# Editing a minibinder against phenol hydroxylase P5 protein

The target is phenol hydroxylase P5 protein.

Target sequence: MSKLIFENNDEEIELEVGASIAEVCEEQGVPFACTEGVCGTCVIEVVEGEDNLTDPTQEEEDFLGPGVTDERLACQCRIKDGTVKVRF

Starting binder sequence: SSAEEEYAKHKDQIDAIMPNLRRIVRRHRELGKVDEIRDLLTTALRKVFPAAVVDIIISMLFS

Structure prediction before any mutation:
């Protein structure tokens, strides 16, 4: 099992290994404008565990700039294992 | 006007995302890629909002 922690309120959510974090992030208040595509609005800051997320997608590099790993688009992230802590 | 009325229907959602959009624009302005990010955001936002609303959002970001 993997764990996603929101620094905003210390909420901890258990997720299956490889699960998308998008729905949990949206439920916690991360802004999402898209229903089906990348629009660049679901920005989160990764406080801990950036290596436990899947690699940045081309879409993330396009919206956030190349080489940025401390900010991600929640709609593009899956948790590979371990624990990830984010804030927004 | 009808554009302003349509914008008002989406205002809460737009207000929620605007800080992230401004941060994205600032970052690309620092990289010298203003035209590229304007085009990217315009295309992406038109998938979510009516074109008239997108024009307003883009105007606010790049004025």
């Amino acid at each position: 099992m993997s764990k996603l922690i929101f620094e905003n309120n210390d909420e901890e959510i258990e997720l299956e290994v490889g699960a998308s974090i998008a729905e949990v992030c949206e439920e916690q208040g991360v802004p999402f404008a898209c229903t089906e595509g990348v629009c660049g609005t679901c920005v989160i800051e990764v406080v801990e565990g950036e290596d436990n997320l899947t690699d940045p997608t081309q879409e993330e590099e396009d919206f956030l700039g190349p080489g940025v790993t401390d900010e991600r688009l929640a709609c593009q992230c899956r948790i590979k294992d371990g624990t990830v802590k984010v804030r927004f | 006007s009808s554009a302003e009325e349509e914008y008002a229907k989406h205002k809460d959602q737009i207000d929620a995302i605007m800080p992230n959009l401004r941060r994205i624009v600032r970052r690309h302005r620092e990289l010298g890629k203003v035209d590229e990010i304007r085009d990217l955001l315009t295309t992406a936002l038109r998938k979510v909002f009516p074109a008239a609303v997108v024009d307003i959002i883009i105007s606010m970001l790049f004025s």

All structures and binding effects here come from computation rather than experiment.

## 1. Asn20→Trp/Arg23→Asn

In the binder's first helix, Asn20 hydrogen-bonds to the backbone of target Thr41 and rests against target Val43, while Arg23 grazes target Val43 and Glu71. Adding these edits should weaken binding, so the starting design remains the baseline, the best design so far.

The mutant has no reliable bound structure. Tryptophan may be too bulky to keep the backbone bond, but losing the arginine could matter too.

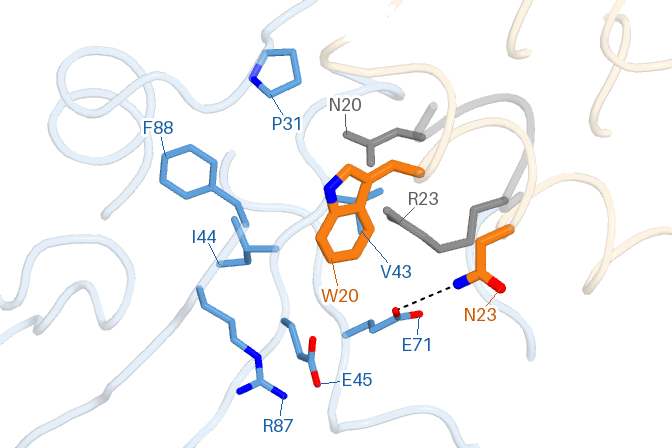
Asn20→Trp/Arg23→Asn near target Val43 and Glu71, with old side chains gray, new ones orange and target residues blue. Dashes in these pictures mark polar contacts in a single prediction; the description keeps to bonds found in a majority of the models.

## 2. Thr43→Glu

Binder Thr43, in the second helix, makes no lasting contact with the target. Against the baseline, this edit likely ties on binding and is not kept. The glutamate finds no steady partner either, which probably explains why its charge matters little.

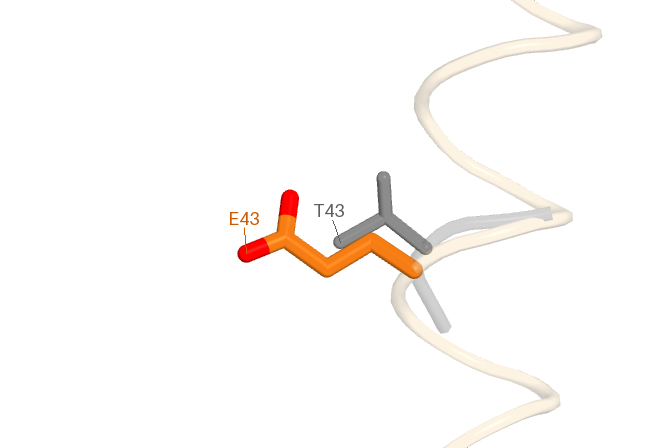
Thr43→Glu, with no target residue near enough to draw.

## 3. Ile24→Glu/Val48→Glu

Binder Ile24, in the first helix, lies against target Gly40, and binder Val48, in the second, against target Ala33 and Cys34. With these edits, the binder is expected to bind less tightly, and the baseline stands.

No dependable bound arrangement emerges. Burying a carboxylate without a partner is costly, and either glutamate could be paying that price.

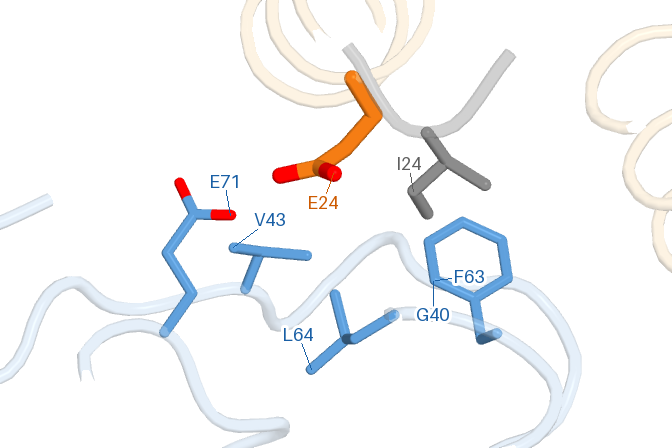
Ile24→Glu near target Gly40, Phe63 and Leu64.

## 4. Lys33→Asn

Binder Lys33 sits in a loop and has no steady target partner. After this edit, the binder is predicted to bind as before, so lysine stays. Asparagine also makes no lasting contact, suggesting that this position lies outside the interface.

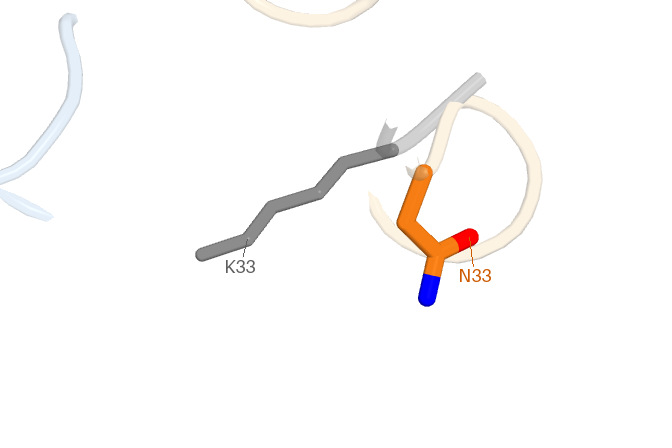
Lys33→Asn, with no target residue within drawing range.

## 5. Ala44→Leu

Binder Ala44, in the second helix, touches target Cys39 and Phe63. The mutant is modelled as a tighter binder, and it becomes the baseline.

Leucine keeps those contacts and also reaches target Val38, probably filling nonpolar space that alanine leaves empty. The first helix adjusts too: binder Ile24 trades target Gly40 for Leu64, binder Ile17 leaves target Ala33, and binder Asn20 loses its bond to the target Thr41 backbone.

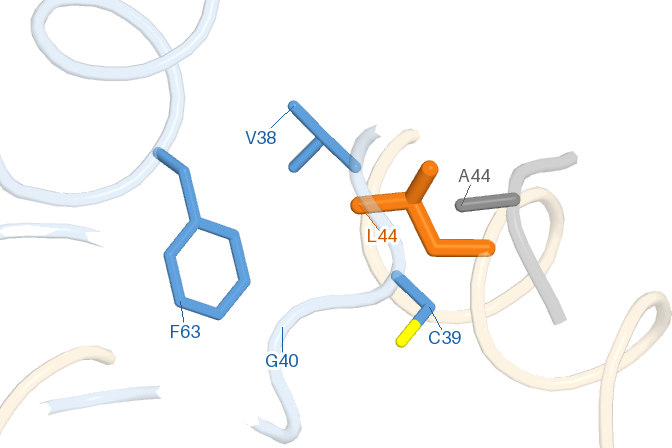
Ala44→Leu beside target Val38, Cys39 and Phe63.

## 6. Ile24→Phe/Leu44→Tyr

Binder Ile24 now rests on target Phe63 and Leu64, and binder Leu44 on target Val38, Cys39 and Phe63. Adding these aromatic rings should make binding much weaker, and neither is kept.

The mutant cannot be placed on the target with confidence. Either ring may overcrowd the space around target Phe63.

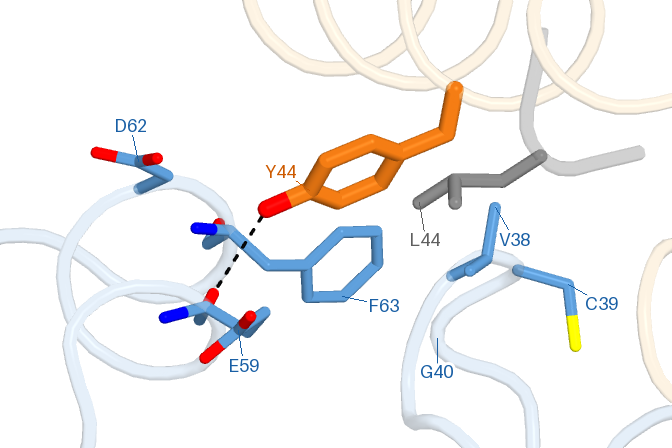
Leu44→Tyr near target Val38, Cys39, Asp62 and Phe63.

## 7. Ile24→Val/Leu44→Thr

The same binder residues, both touching target Phe63, become smaller. Against the baseline, this pair is predicted to lose on binding and is dropped.

There is no trustworthy structure to inspect, but shorter side chains may leave gaps, and threonine brings a hydroxyl to a nonpolar patch. Together with the previous mutant, this hints that size must be closely matched here.

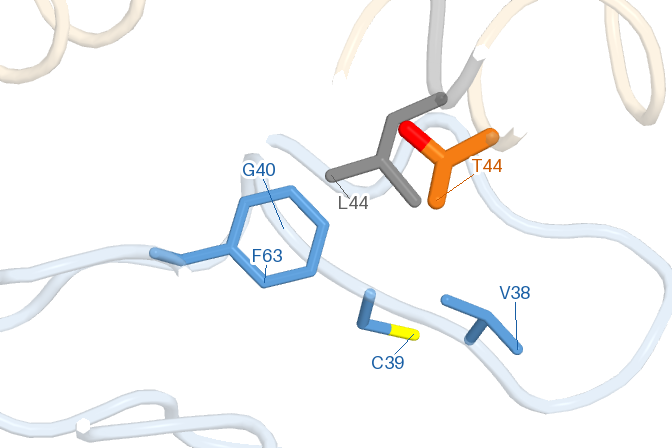
Leu44→Thr near target Val38, Cys39 and Phe63.

## 8. Ile24→Ser/Leu45→Lys

Binder Ile24 covers target Phe63 and Leu64, while binder Leu45, in the second helix, only brushes target Cys39. With these edits, the binder is expected to bind far less tightly, so the baseline holds.

No clear binding mode appears. Serine may give up hydrophobic contact, and lysine may disturb the packing between the binder's own helices.

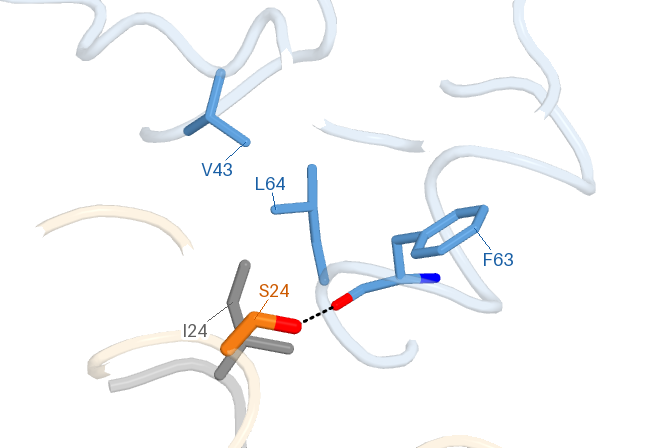
Ile24→Ser near target Val43, Phe63 and Leu64.

## 9. Ile24→Lys/Lys47→Val

Binder Ile24 contacts target Phe63 and Leu64, whereas binder Lys47, in the second helix, has no steady partner. After these edits, predicted binding is much looser, and both are discarded.

The mutant's placement is uncertain. A preference for a medium-sized hydrophobic residue at binder position 24 would fit every replacement tried there, although each comes with a second edit.

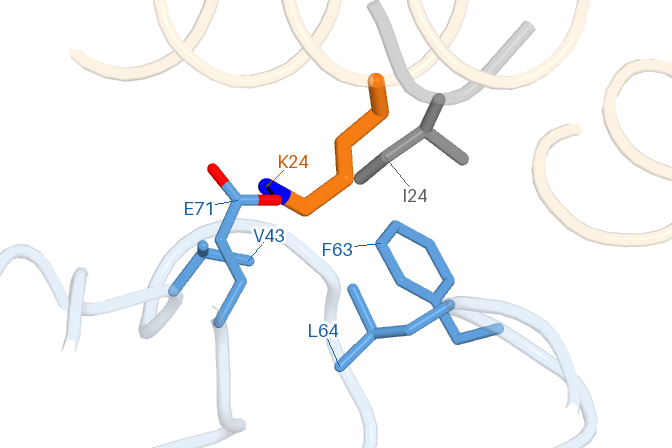
Ile24→Lys near target Val43, Phe63, Leu64 and Glu71.

## 10. His28→Asn/Ile37→Met

Binder His28, in the first helix, hydrogen-bonds to the backbone of target Asp62, and binder Ile37, in the second, grazes target Phe63. The resulting mutant is computed to be a far looser binder and is set aside.

It has no reliable bound structure. Asparagine may be too short to make the bond, or methionine may alter how the helices pack.

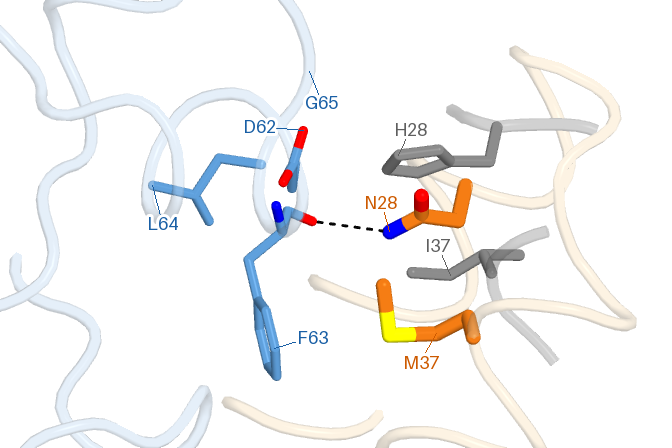
His28→Asn/Ile37→Met near target Asp62, Phe63 and Leu64.

## 11. Ala16→Val/Arg27→Tyr

Both edits fall in the binder's first helix, where Ala16 lightly touches target Pro31. Binder Arg27 forms a salt bridge with target Glu71, hydrogen-bonds to the target Leu64 backbone and leans on target Val68. Adding these edits should weaken binding greatly, so the baseline stays.

No convincing complex emerges. Tyrosine cannot supply arginine's positive charge, which is a plausible cause, though the valine may contribute.

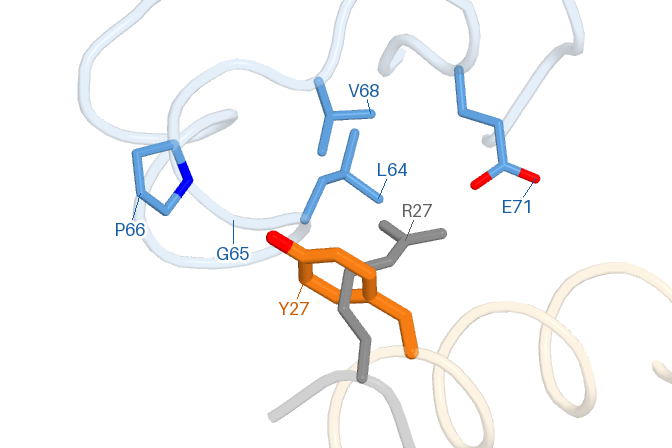
Arg27→Tyr near target Leu64, Val68 and Glu71.

## 12. Val48→Pro

Binder Val48 sits against target Ala33 and Cys34. Against the baseline, proline is predicted to lose on binding, and valine stays.

Proline still touches target Ala33 but no longer Cys34. It also lacks the backbone amide hydrogen that helices use, so local distortion may add to the cost.

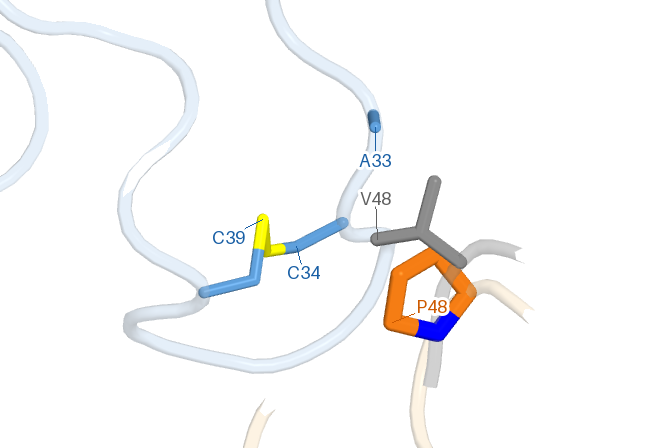
Val48→Pro beside target Ala33, Cys34 and Cys39.

## 13. Arg27→Leu/Lys47→Gln

Binder Arg27 engages target Leu64, Val68 and Glu71, while binder Lys47 has no lasting contact. With these edits, the binder is expected to bind much less tightly, and neither is carried forward.

The bound arrangement is unresolved. Leucine offers nonpolar surface but no salt bridge or side-chain hydrogen bond, again suggesting that arginine's polar tip matters, although the edits are not tested separately.

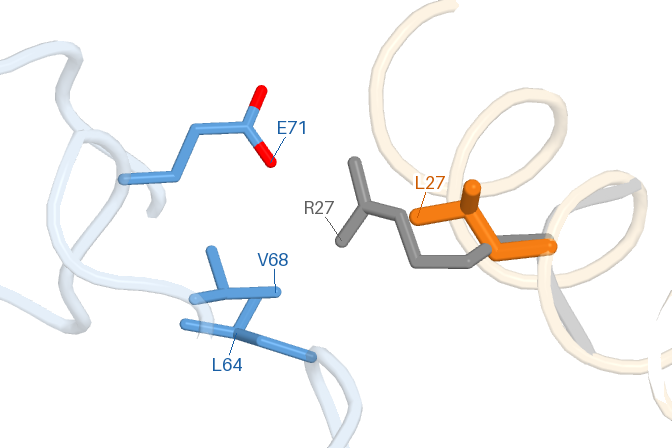
Arg27→Leu, laid onto the earlier design's pose, near target Leu64, Val68 and Glu71.

## 14. Gln13→Leu/Leu21→Phe

In the binder's first helix, Gln13 skims target Phe32 and Ala33, and Leu21 just reaches target Gly40 and Phe63. After these edits, the binder is predicted to bind far more tightly, and this mutant becomes the baseline.

Binder Phe21 now settles against target Gly40 and Phe63, while binder Leu13 only brushes target Pro31 and Ala33. Binder Lys47 also gains a hydrogen bond to the target Val38 backbone. The ring plausibly fills the room beside the target's glycine, but the gain belongs to the pair of edits.

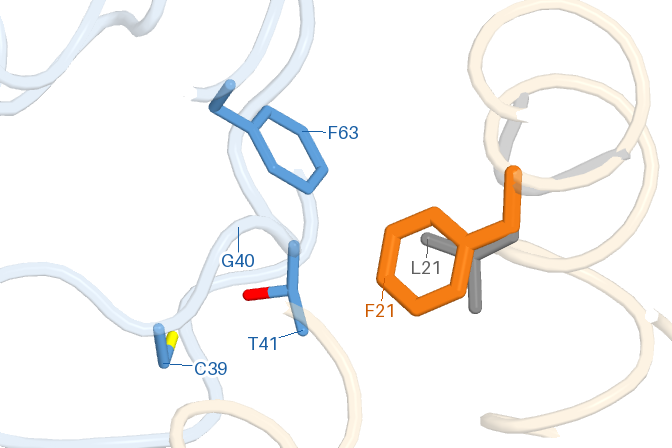
Leu21→Phe beside target Cys39, Gly40, Thr41 and Phe63.

## 15. Arg23→Phe

In this baseline, binder Arg23 forms a salt bridge with target Glu71. The phenylalanine mutant is modelled as a much looser binder and is rejected.

No dependable complex is found, but this single edit ties the loss to binder position 23. The likely reason is that a neutral ring cannot balance the carboxylate's charge.

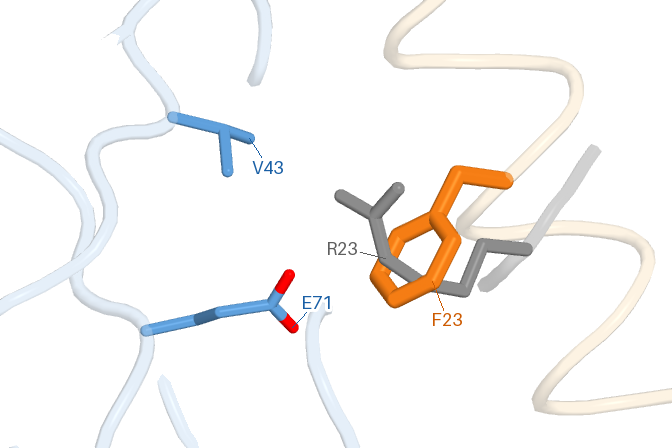
Arg23→Phe near target Val43 and Glu71.

## 16. Arg23→Tyr

Binder Arg23, paired with target Glu71, is now replaced by a ring bearing a hydroxyl. Adding this edit should make binding far weaker, so arginine stays.

Placement is again uncertain. Tyrosine can donate a hydrogen bond, but that apparently does not substitute for arginine's charge and flexible reach.

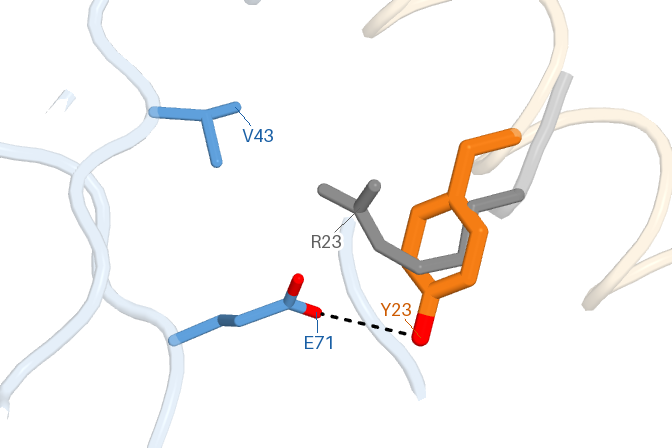
Arg23→Tyr near target Val43 and Glu71.

## 17. Arg27→Phe/Leu40→Ile

Binder Arg27 contacts target Leu64, Val68 and Glu71, and binder Leu40, in the second helix, lies against target Asp62 and Phe63. Against the baseline, this pair is predicted to lose heavily on binding and is dropped.

No clear binding mode results. Every mutant lacking binder Arg27 fares badly, pointing to its polar bonds, though isoleucine's different branching could also spoil the fit.

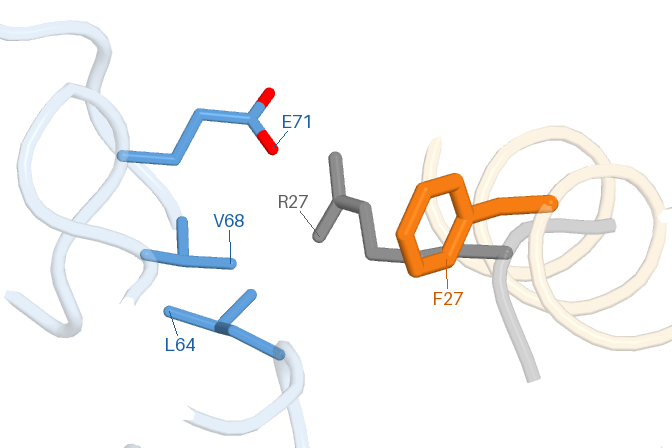
Arg27→Phe near target Leu64, Val68 and Glu71.

## 18. Ser2→Pro/Leu41→Val

Binder Ser2, at the start of the first helix, has no steady target contact, while binder Leu41, in the second, presses on target Phe63. With these edits, the binder is expected to bind far more tightly, and both are kept.

Binder Pro2 makes no lasting contact, and binder Val41 only grazes target Phe63, so the contacts do not explain the gain. Proline might favor the start of the helix, or valine might relieve crowding.

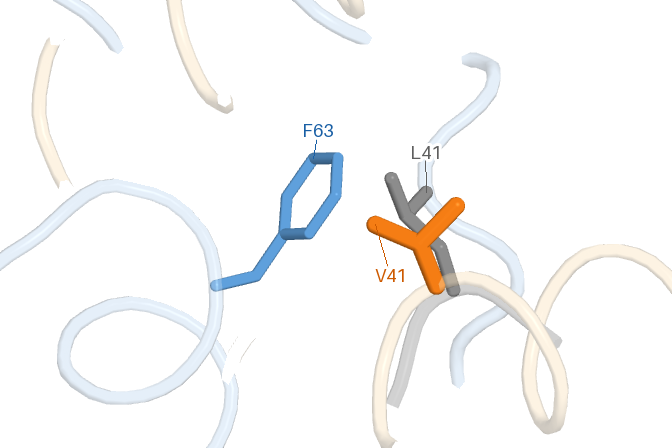
Leu41→Val beside target Phe63.

## The resulting design

Mutant 18 is the best design overall, with predicted binding far tighter than at the start. It carries Ser2→Pro/Gln13→Leu/Leu21→Phe/Leu41→Val/Ala44→Leu.

Final binder sequence: SPAEEEYAKHKDLIDAIMPNFRRIVRRHRELGKVDEIRDLVTTLLRKVFPAAVVDIIISMLFS

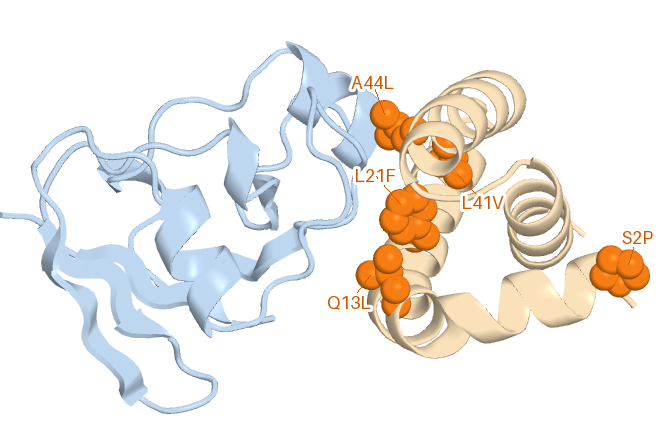
The final complex, with the target pale blue, the binder pale orange and side chains that differ from the start as orange spheres.

## What this target wants from a binder

The predictions favor a closely fitted hydrophobic cluster around target Phe63, built from binder Phe21, Ile24, Leu40 and Leu44. An aromatic ring appears to suit position 21, and medium-sized aliphatic side chains the others. Beside them, the best design has a smaller valine at position 41, while binder Val48 covers target Ala33 and Cys39. Binder Ile17, Asn20 and Leu31 extend the interface along the first helix.

They also favor arginine at binder positions 23 and 27, both pairing with target Glu71. Binder Arg27 and Lys47 add hydrogen bonds to the target backbone at Leu64 and Val38, respectively.

They disfavor replacing either arginine with a neutral residue and putting proline at binder position 48. With less certainty, because the edits come in pairs, they also disfavor polar, charged or aromatic residues at binder position 24, tyrosine or threonine at 44, and His28→Asn/Ile37→Met.